A single tryptophan sits in one of the strands of this site, among residues from neighbouring strands, helices and loops. The target is a cofilin/tropomyosin-type actin-binding protein from Trichomonas vaginalis, possibly one domain of it, and the binder is a nanobody. All structures and outcomes here come from computation, not from measurement.

Target: MSDCSDPAIREAYEEVRKDDIDTNWLLITYAEGSDKVWTLVGKGNGGLDELKEHLNENFRGFGYLRCTTGDELSVRSKFVFITFCGDKVRLIHRTKLTVHKADVIRVIEQISISVDVSHVNDLTMEDINARLNKAGGAHYTN

Starting nanobody: QVQLQESGGGLVQPGGSLRLSCAASGTIKGFYSAGWYRQAPGKERELVASIYTTKSIYYAESVEGRFTISRDNVKNTLYLQMNSLKPEDTAMYYCRDYTITSWGQGTQVTVSS

Computed backbone of the complex, before any changes:
């Protein structure tokens, strides 16, 4: 059981979820010296590329990204929950991340798809669009 | 409304040093996870260094060993100490606090022989 109660995380989640606020991503990880307390790494409006600036082979945590269709006549948002566990993260910590996901999604509730990645280069809008399009295909950006 | 203000840029010869500062206006309890970026003319803005609340620090390969990021949360100030400056470091430098989505105006660093 992990603690995802930091108000900064809920506040960032609400910003990303609301379509009328520019913030379109957030990233969380464990607080210093803890494997049970979550803290906000950052949030922004620069999309997936900006979120990826904070990821590396030792990082473990969760991201949340708003993707929107490029069609102004039928604008829709989809929300991607990202599990990132770098390939230098030890197995015991990788296992804890998986168990603690349940605590995080009680705060980050609106999720369209989930993706799990271990390498920054595997996290792409191409893969995200492919997953979002399983049910008959809009093109999403961010 | 929170705004970031960078300062400390200027003209310096190769091998010289500068210390950049970043202050946030408005009500802030100190910098959270934060970083410095730079943008040279005709190039994309690039991440130079980050300092996180987890105590992790990142440096771009091009600046590692020469630049040092730090913060003073008593003064609400983020710093970038730049040593052994090269012409390639010439750029507009920007700071960010990663809980704030806006960008400041930047501070120009020019390294010329």
């Amino acid at each position: 059981m992990s603690d995802c109660s930091d108000p900064a995380i809920r506040e960032a989640y609400e910003e990303v979820r609301k379509d009328d606020i520019d913030t379109n991503w957030l990233l969380i990880t464990y607080a210093e010296g803890s494997d049970k307390v979550w803290t906000l790494v950052g949030k922004g409006n620069g999309g997936l590329d900006e979120l990826k600036e904070h990821l590396n082979e030792n990082f473990r945590g969760f991201g949340y990204l708003r993707c929107t269709t490029g069609d102004e006549l039928s604008v829709r948002s989809k929300f991607v929950f990202i599990t990132f566990c770098g390939d230098k993260v030890r197995l015991i910590h990788r296992t804890k991340l998986t168990v603690h996901k349940a605590d995080v999604i009680r705060v980050i509730e609106q999720i369209s798809i989930s993706v799990d990645v271990s390498h920054v280069n595997d996290l792409t809008m191409e893969d995200i669009n492919a997953r979002l399009n399983k049910a008959g295909g809009a093109h999403y950006t961010n | 409304q929170v705004q970031l203000q960078e300062s400390g840029g200027g003209l310096v010869q190769p091998g010289g040093s500068l210390r950049l500062s970043c202050a946030a206006s408005g009500t802030i309890k100190g910098f959270y996870s934060a970083g410095w970026y730079r943008q040279a003319p005709g190039k994309e803005r690039e991440l130079v260094a980050s300092i996180y609340t987890t105590k992790s620090i990142y440096y771009a390969e091009s600046v590692e060993g020469r630049f040092t990021i730090s913060r003073d949360n008593v003064k609400n100030t983020l710093y970038l100490q730049m040593n052994s400056l090269k012409p390639e470091d010439t750029a507009m430098y920007y700071c960010r606090d990663y809980t704030i989505t806006s960008w400041g105006q930047g501070t120009q660093v020019t390294v010329s022989s």

Nanobody residues are numbered sequentially along the chain. Each design edits the reference, the best sequence so far. The first reference is the starting nanobody, which has no reliable modelled position on the target.

Given Y98→F/T101→D, both in CDR3, the design is expected to surpass the reference in binding. A defined complex appears. F98 makes a backbone-to-backbone hydrogen bond with target K43 and rests against target H54, while D101 lies against K43. Losing a hydroxyl may suit the ring beside the histidine, and an acid may suit the lysine's surroundings, but the effects cannot be separated. Both edits are carried forward.

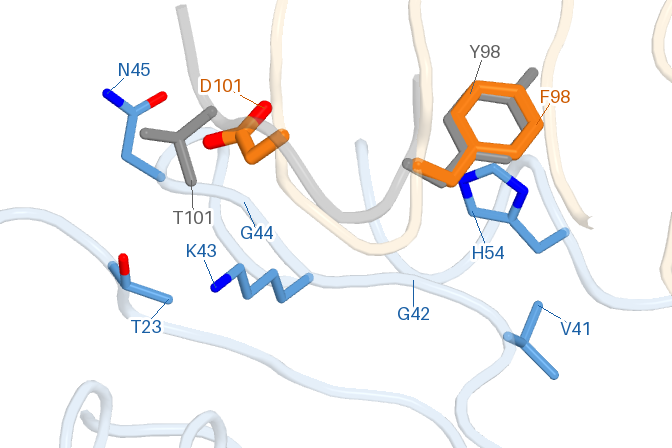
Y98→F/T101→D near target K43 and H54, with old side chains gray, new ones orange and target residues blue. Throughout, dashed lines are the polar contacts of just the one model drawn; the text follows the consensus of the predictions, so the two can differ.

Through F98→Q/T99→I in CDR3, predicted affinity falls sharply. In the reference, F98 meets target K43 and H54, and T99 leans on target L40; the new design has no dependable placement. Glutamine could still offer the backbone bond, so the missing ring is a plausible cause, though isoleucine may contribute.

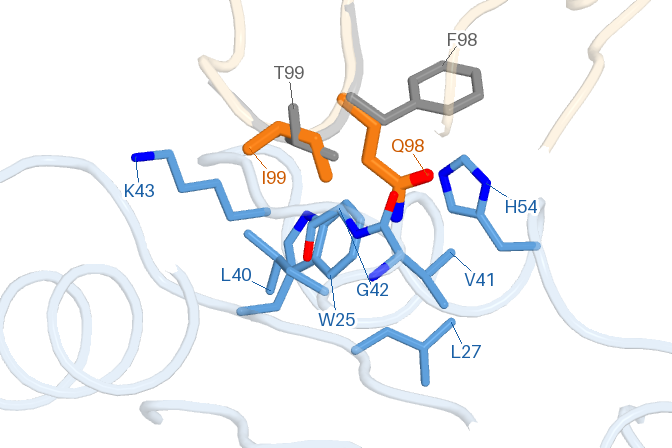
F98→Q/T99→I, overlaid on the reference pose, near target L40, K43 and H54.

The next entry, S33→R in CDR1 with F98→L, is a large predicted regression. S33 had been tucked against target V41, hydrogen-bonded to its backbone, and the model now finds no settled arrangement. Arginine may be too long for that space, and leucine, though hydrophobic, lacks a flat face for target H54.

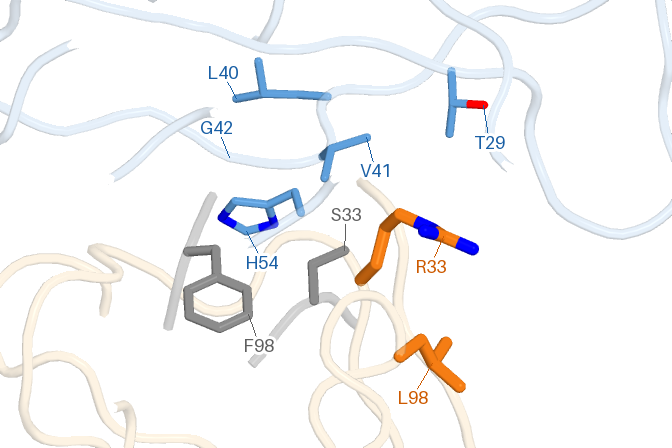
S33→R/F98→L near target V41 and H54.

With R96→K/I100→V applied to CDR3, binding is predicted to be greatly reduced. R96 had hydrogen-bonded to the backbone of target K43 and formed a salt bridge with target E50, whereas I100 only grazed K43. The complex becomes uncertain, which casts more suspicion on the lysine: it keeps the charge but lacks the broad guanidinium group that can serve both partners.

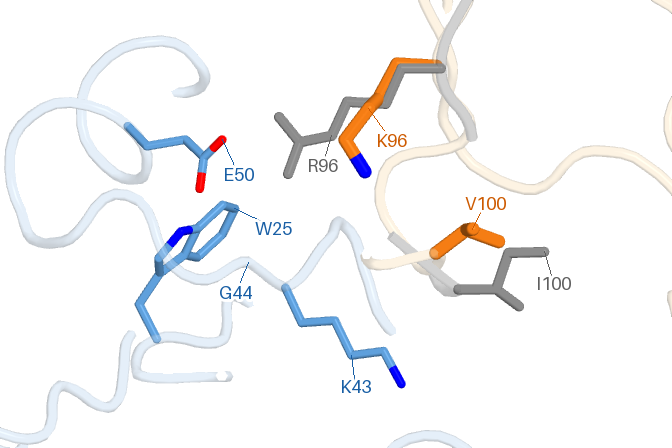
R96→K/I100→V near target K43 and E50.

For K55→L in CDR2 with R96→S, the computed binding outlook is negative. K55 had lain against target E32 in a salt bridge, and R96 had linked target K43 and E50. Neither replacement can pair with a glutamate, and no reliable complex remains. Either loss could be responsible.

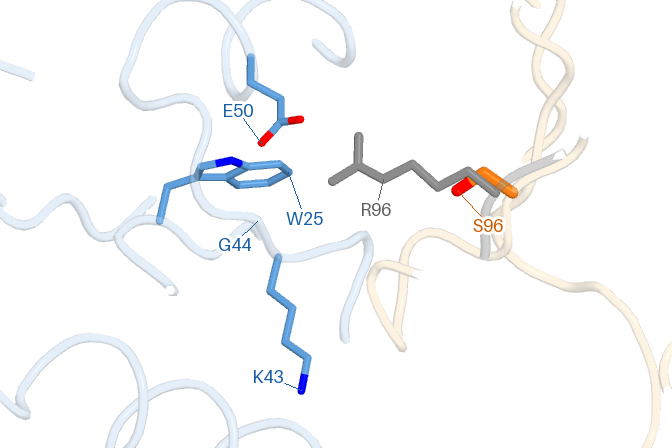
R96→S near target K43 and E50.

Given T99→R/I100→T in CDR3, the design is expected to bind far better than the reference. T99 only rested on target L40. R99 keeps that contact, hydrogen-bonds to the L40 backbone and to target T39, and reaches target D6 for a salt bridge. Its long stem and polar tip seem well matched to a leucine bordered by polar groups. T100 skims target K43 just as I100 did, so arginine is the likelier source of the gain. Both edits enter the reference.

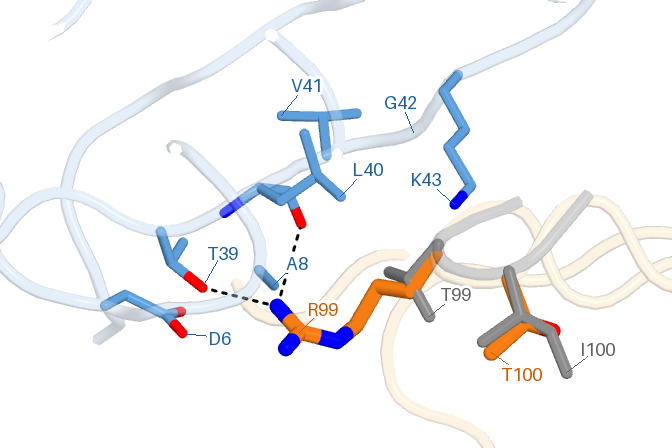
T99→R/I100→T near target D6, T39, L40 and K43.

Through K55→G/D101→G, in CDR2 and CDR3, modelled affinity drops steeply. The nanobody stays docked, and its S33 gains closer contact with target V41. However, the salt bridge from position 55 to target E32 disappears, and G101 only brushes target K43, where aspartate sat snugly. Lost side-chain contacts and added flexibility could both be costly.

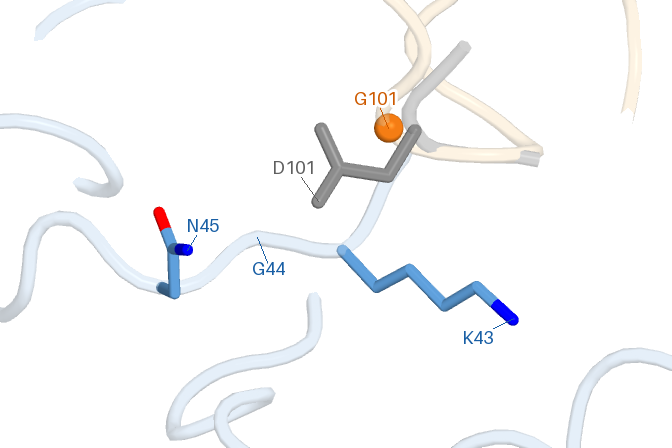
D101→G near target K43, G44 and N45.

T53→Y in CDR2 with T100→W in CDR3 registers as a large predicted step back. Both threonines were peripheral, T53 lightly touching target E32 and T39, and T100 lightly touching target K43. With the large rings in place, the model cannot position the nanobody reliably. Slight contact evidently need not mean room for more bulk.

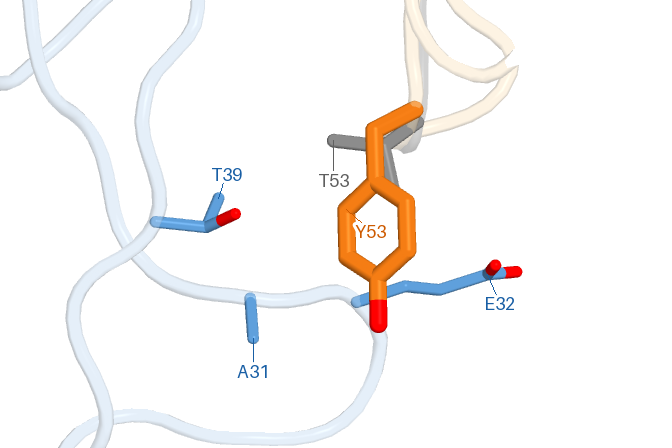
T53→Y near target A31, E32 and T39.

With R96→F/D101→S in CDR3, predicted binding is much weaker, and the docking becomes uncertain. Phenylalanine can replace neither arginine's hydrogen bond to the target K43 backbone nor its salt bridge to target E50. Serine also removes the acid that lay against K43, so the blame may be shared.

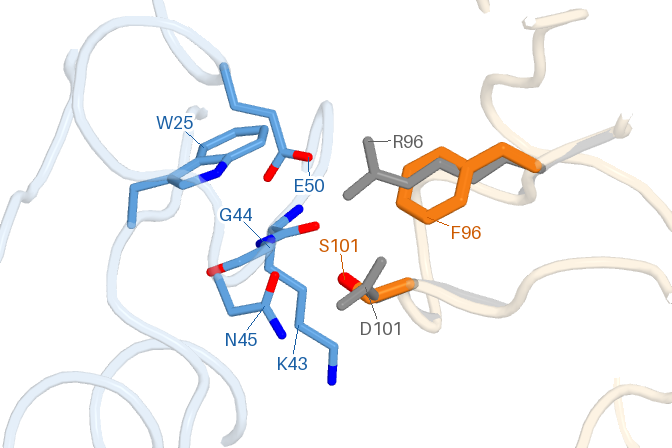
R96→F/D101→S, overlaid on the reference pose, near target K43 and E50.

For R96→Q alone, the computed outlook is strongly negative. The links to target K43 and E50 give way to an unresolved complex. Glutamine can donate hydrogen bonds but is shorter and neutral. This isolated edit shows that the model depends on R96, probably for both reach and charge.

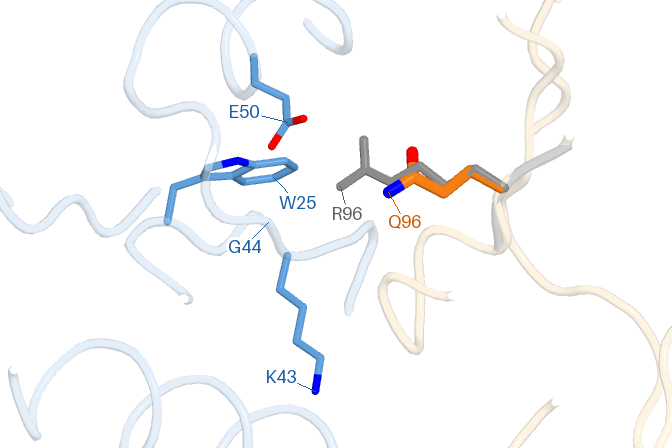
R96→Q, overlaid on the reference pose, near target K43 and E50.

Given S33→W/D101→Y, in CDR1 and CDR3, the design is expected to fall far short of the reference. There, S33 lightly touches target L40 and V41, and D101 lies against target K43. No trustworthy arrangement survives the change. Either ring may crowd this stretch of the target, and tyrosine also removes a negative charge.

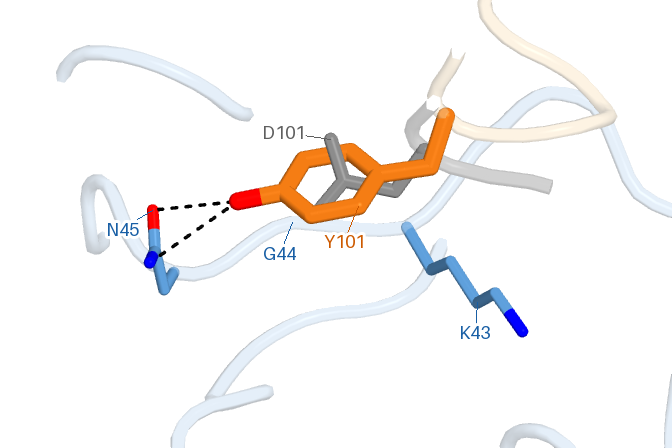
D101→Y near target K43, G44 and N45.

Through T54→G in CDR2, predicted affinity rises. T54 had grazed target T29 and Y30, and G54 grazes target E32 instead, while the nanobody's K55 loses both its close contact and its salt bridge with E32. The contacts do not explain the gain; glycine may let the loop adopt a more comfortable shape. The edit is kept, and that salt bridge appears dispensable in this setting.

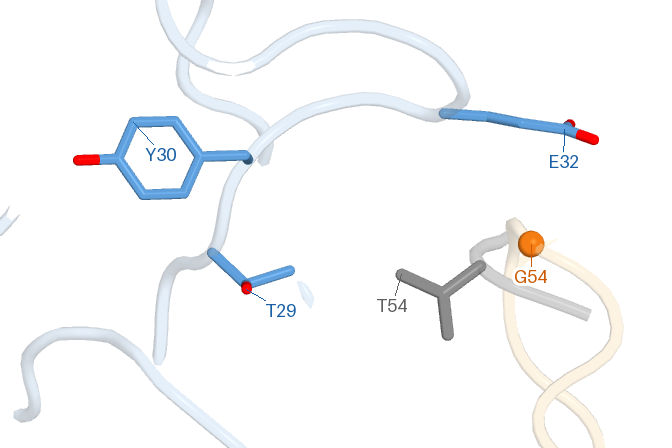
T54→G near target T29, Y30 and E32.

The entry for S33→T/K55→G, in CDR1 and CDR2, is a predicted regression. T33 reproduces what serine does in the current reference, resting on target V41 and hydrogen-bonding to its backbone. Position 55 has no lasting target contact before or after. The contacts leave this decline unexplained, although an extra methyl or a looser CDR2 might matter.

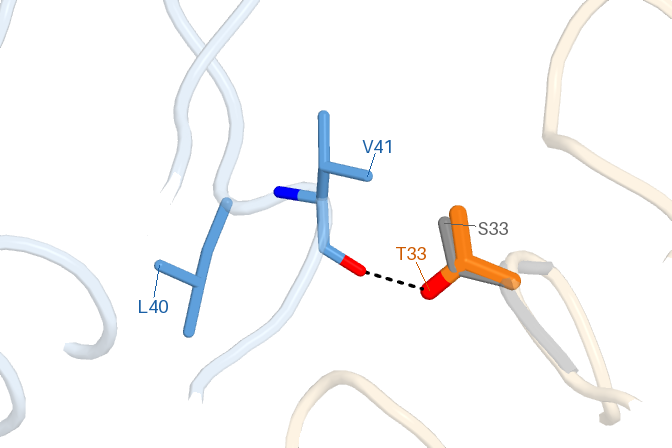
S33→T near target L40 and V41.

With R96→D applied to CDR3, binding is predicted to be far weaker, and the model no longer settles on a complex. Aspartate cannot supply the side-chain hydrogen bond to the target K43 backbone, and it would face target E50 with a like charge. This agrees with every other replacement of R96.

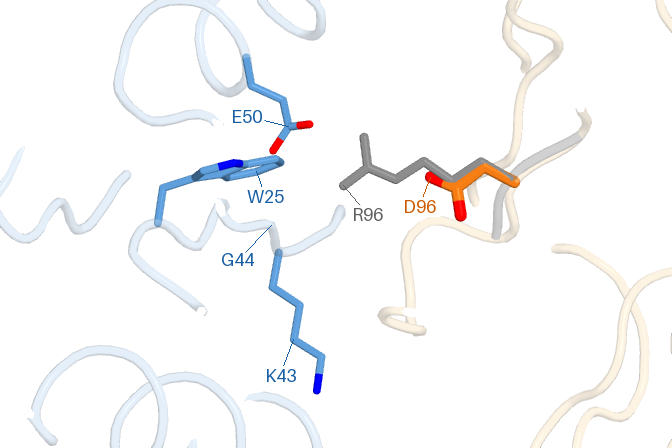
R96→D, overlaid on the reference pose, near target K43 and E50.

For T53→G/F98→Y, in CDR2 and CDR3, the computed outlook is strongly negative. G53 brushes target E32 as threonine did, and Y98 retains the backbone bond to target K43 and the contact with target H54. Elsewhere, the nanobody's Y52 loses its hydrogen bond to H54. The added hydroxyl might disturb the histidine's surroundings, or a second glycine might loosen the loop carrying Y52.

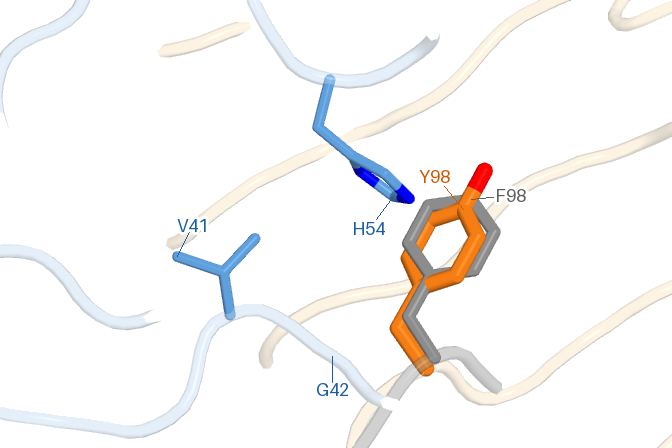
F98→Y near target V41, G42 and H54.

The best design overall is the reference reached with T54→G, which carries T54→G/Y98→F/T99→R/I100→T/T101→D. It is predicted to bind far better than the start, with a confidently modelled interface.

Final nanobody: QVQLQESGGGLVQPGGSLRLSCAASGTIKGFYSAGWYRQAPGKERELVASIYTGKSIYYAESVEGRFTISRDNVKNTLYLQMNSLKPEDTAMYYCRDFRTDSWGQGTQVTVSS

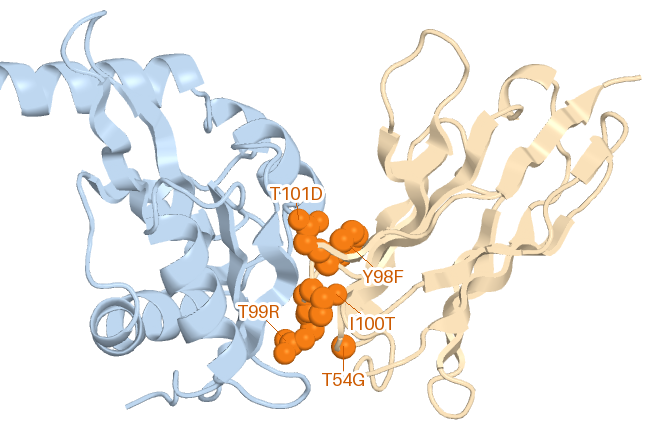
The whole final complex, with the target pale blue, the nanobody pale orange and side chains that differ from the start as orange spheres.

The predictions favor a binder that follows the target strand from T39 to K43, hydrogen-bonding to its backbone while engaging the acids on either side. CDR3 carries most of this. Position 96 calls for arginine, linking target K43 and E50, and has the clearest support from isolated edits. Paired edits favor arginine at 99 for target D6, T39 and L40, phenylalanine at 98 against target H54, and aspartate at 101 beside K43.

Outside CDR3, the predictions favor a small serine at 33 against target V41 and glycine at 54. Three unedited nanobody residues complete the modelled interface: Y52 rests on V41 and hydrogen-bonds to H54, while in the framework Y37 hydrogen-bonds to target E53 and L47 lies against it.

The predictions argue against replacing R96 and, less certainly because those edits came in pairs, against replacing F98, adding bulk at 33, 53, 100 or 101, or placing glycine at 53, 55 or 101.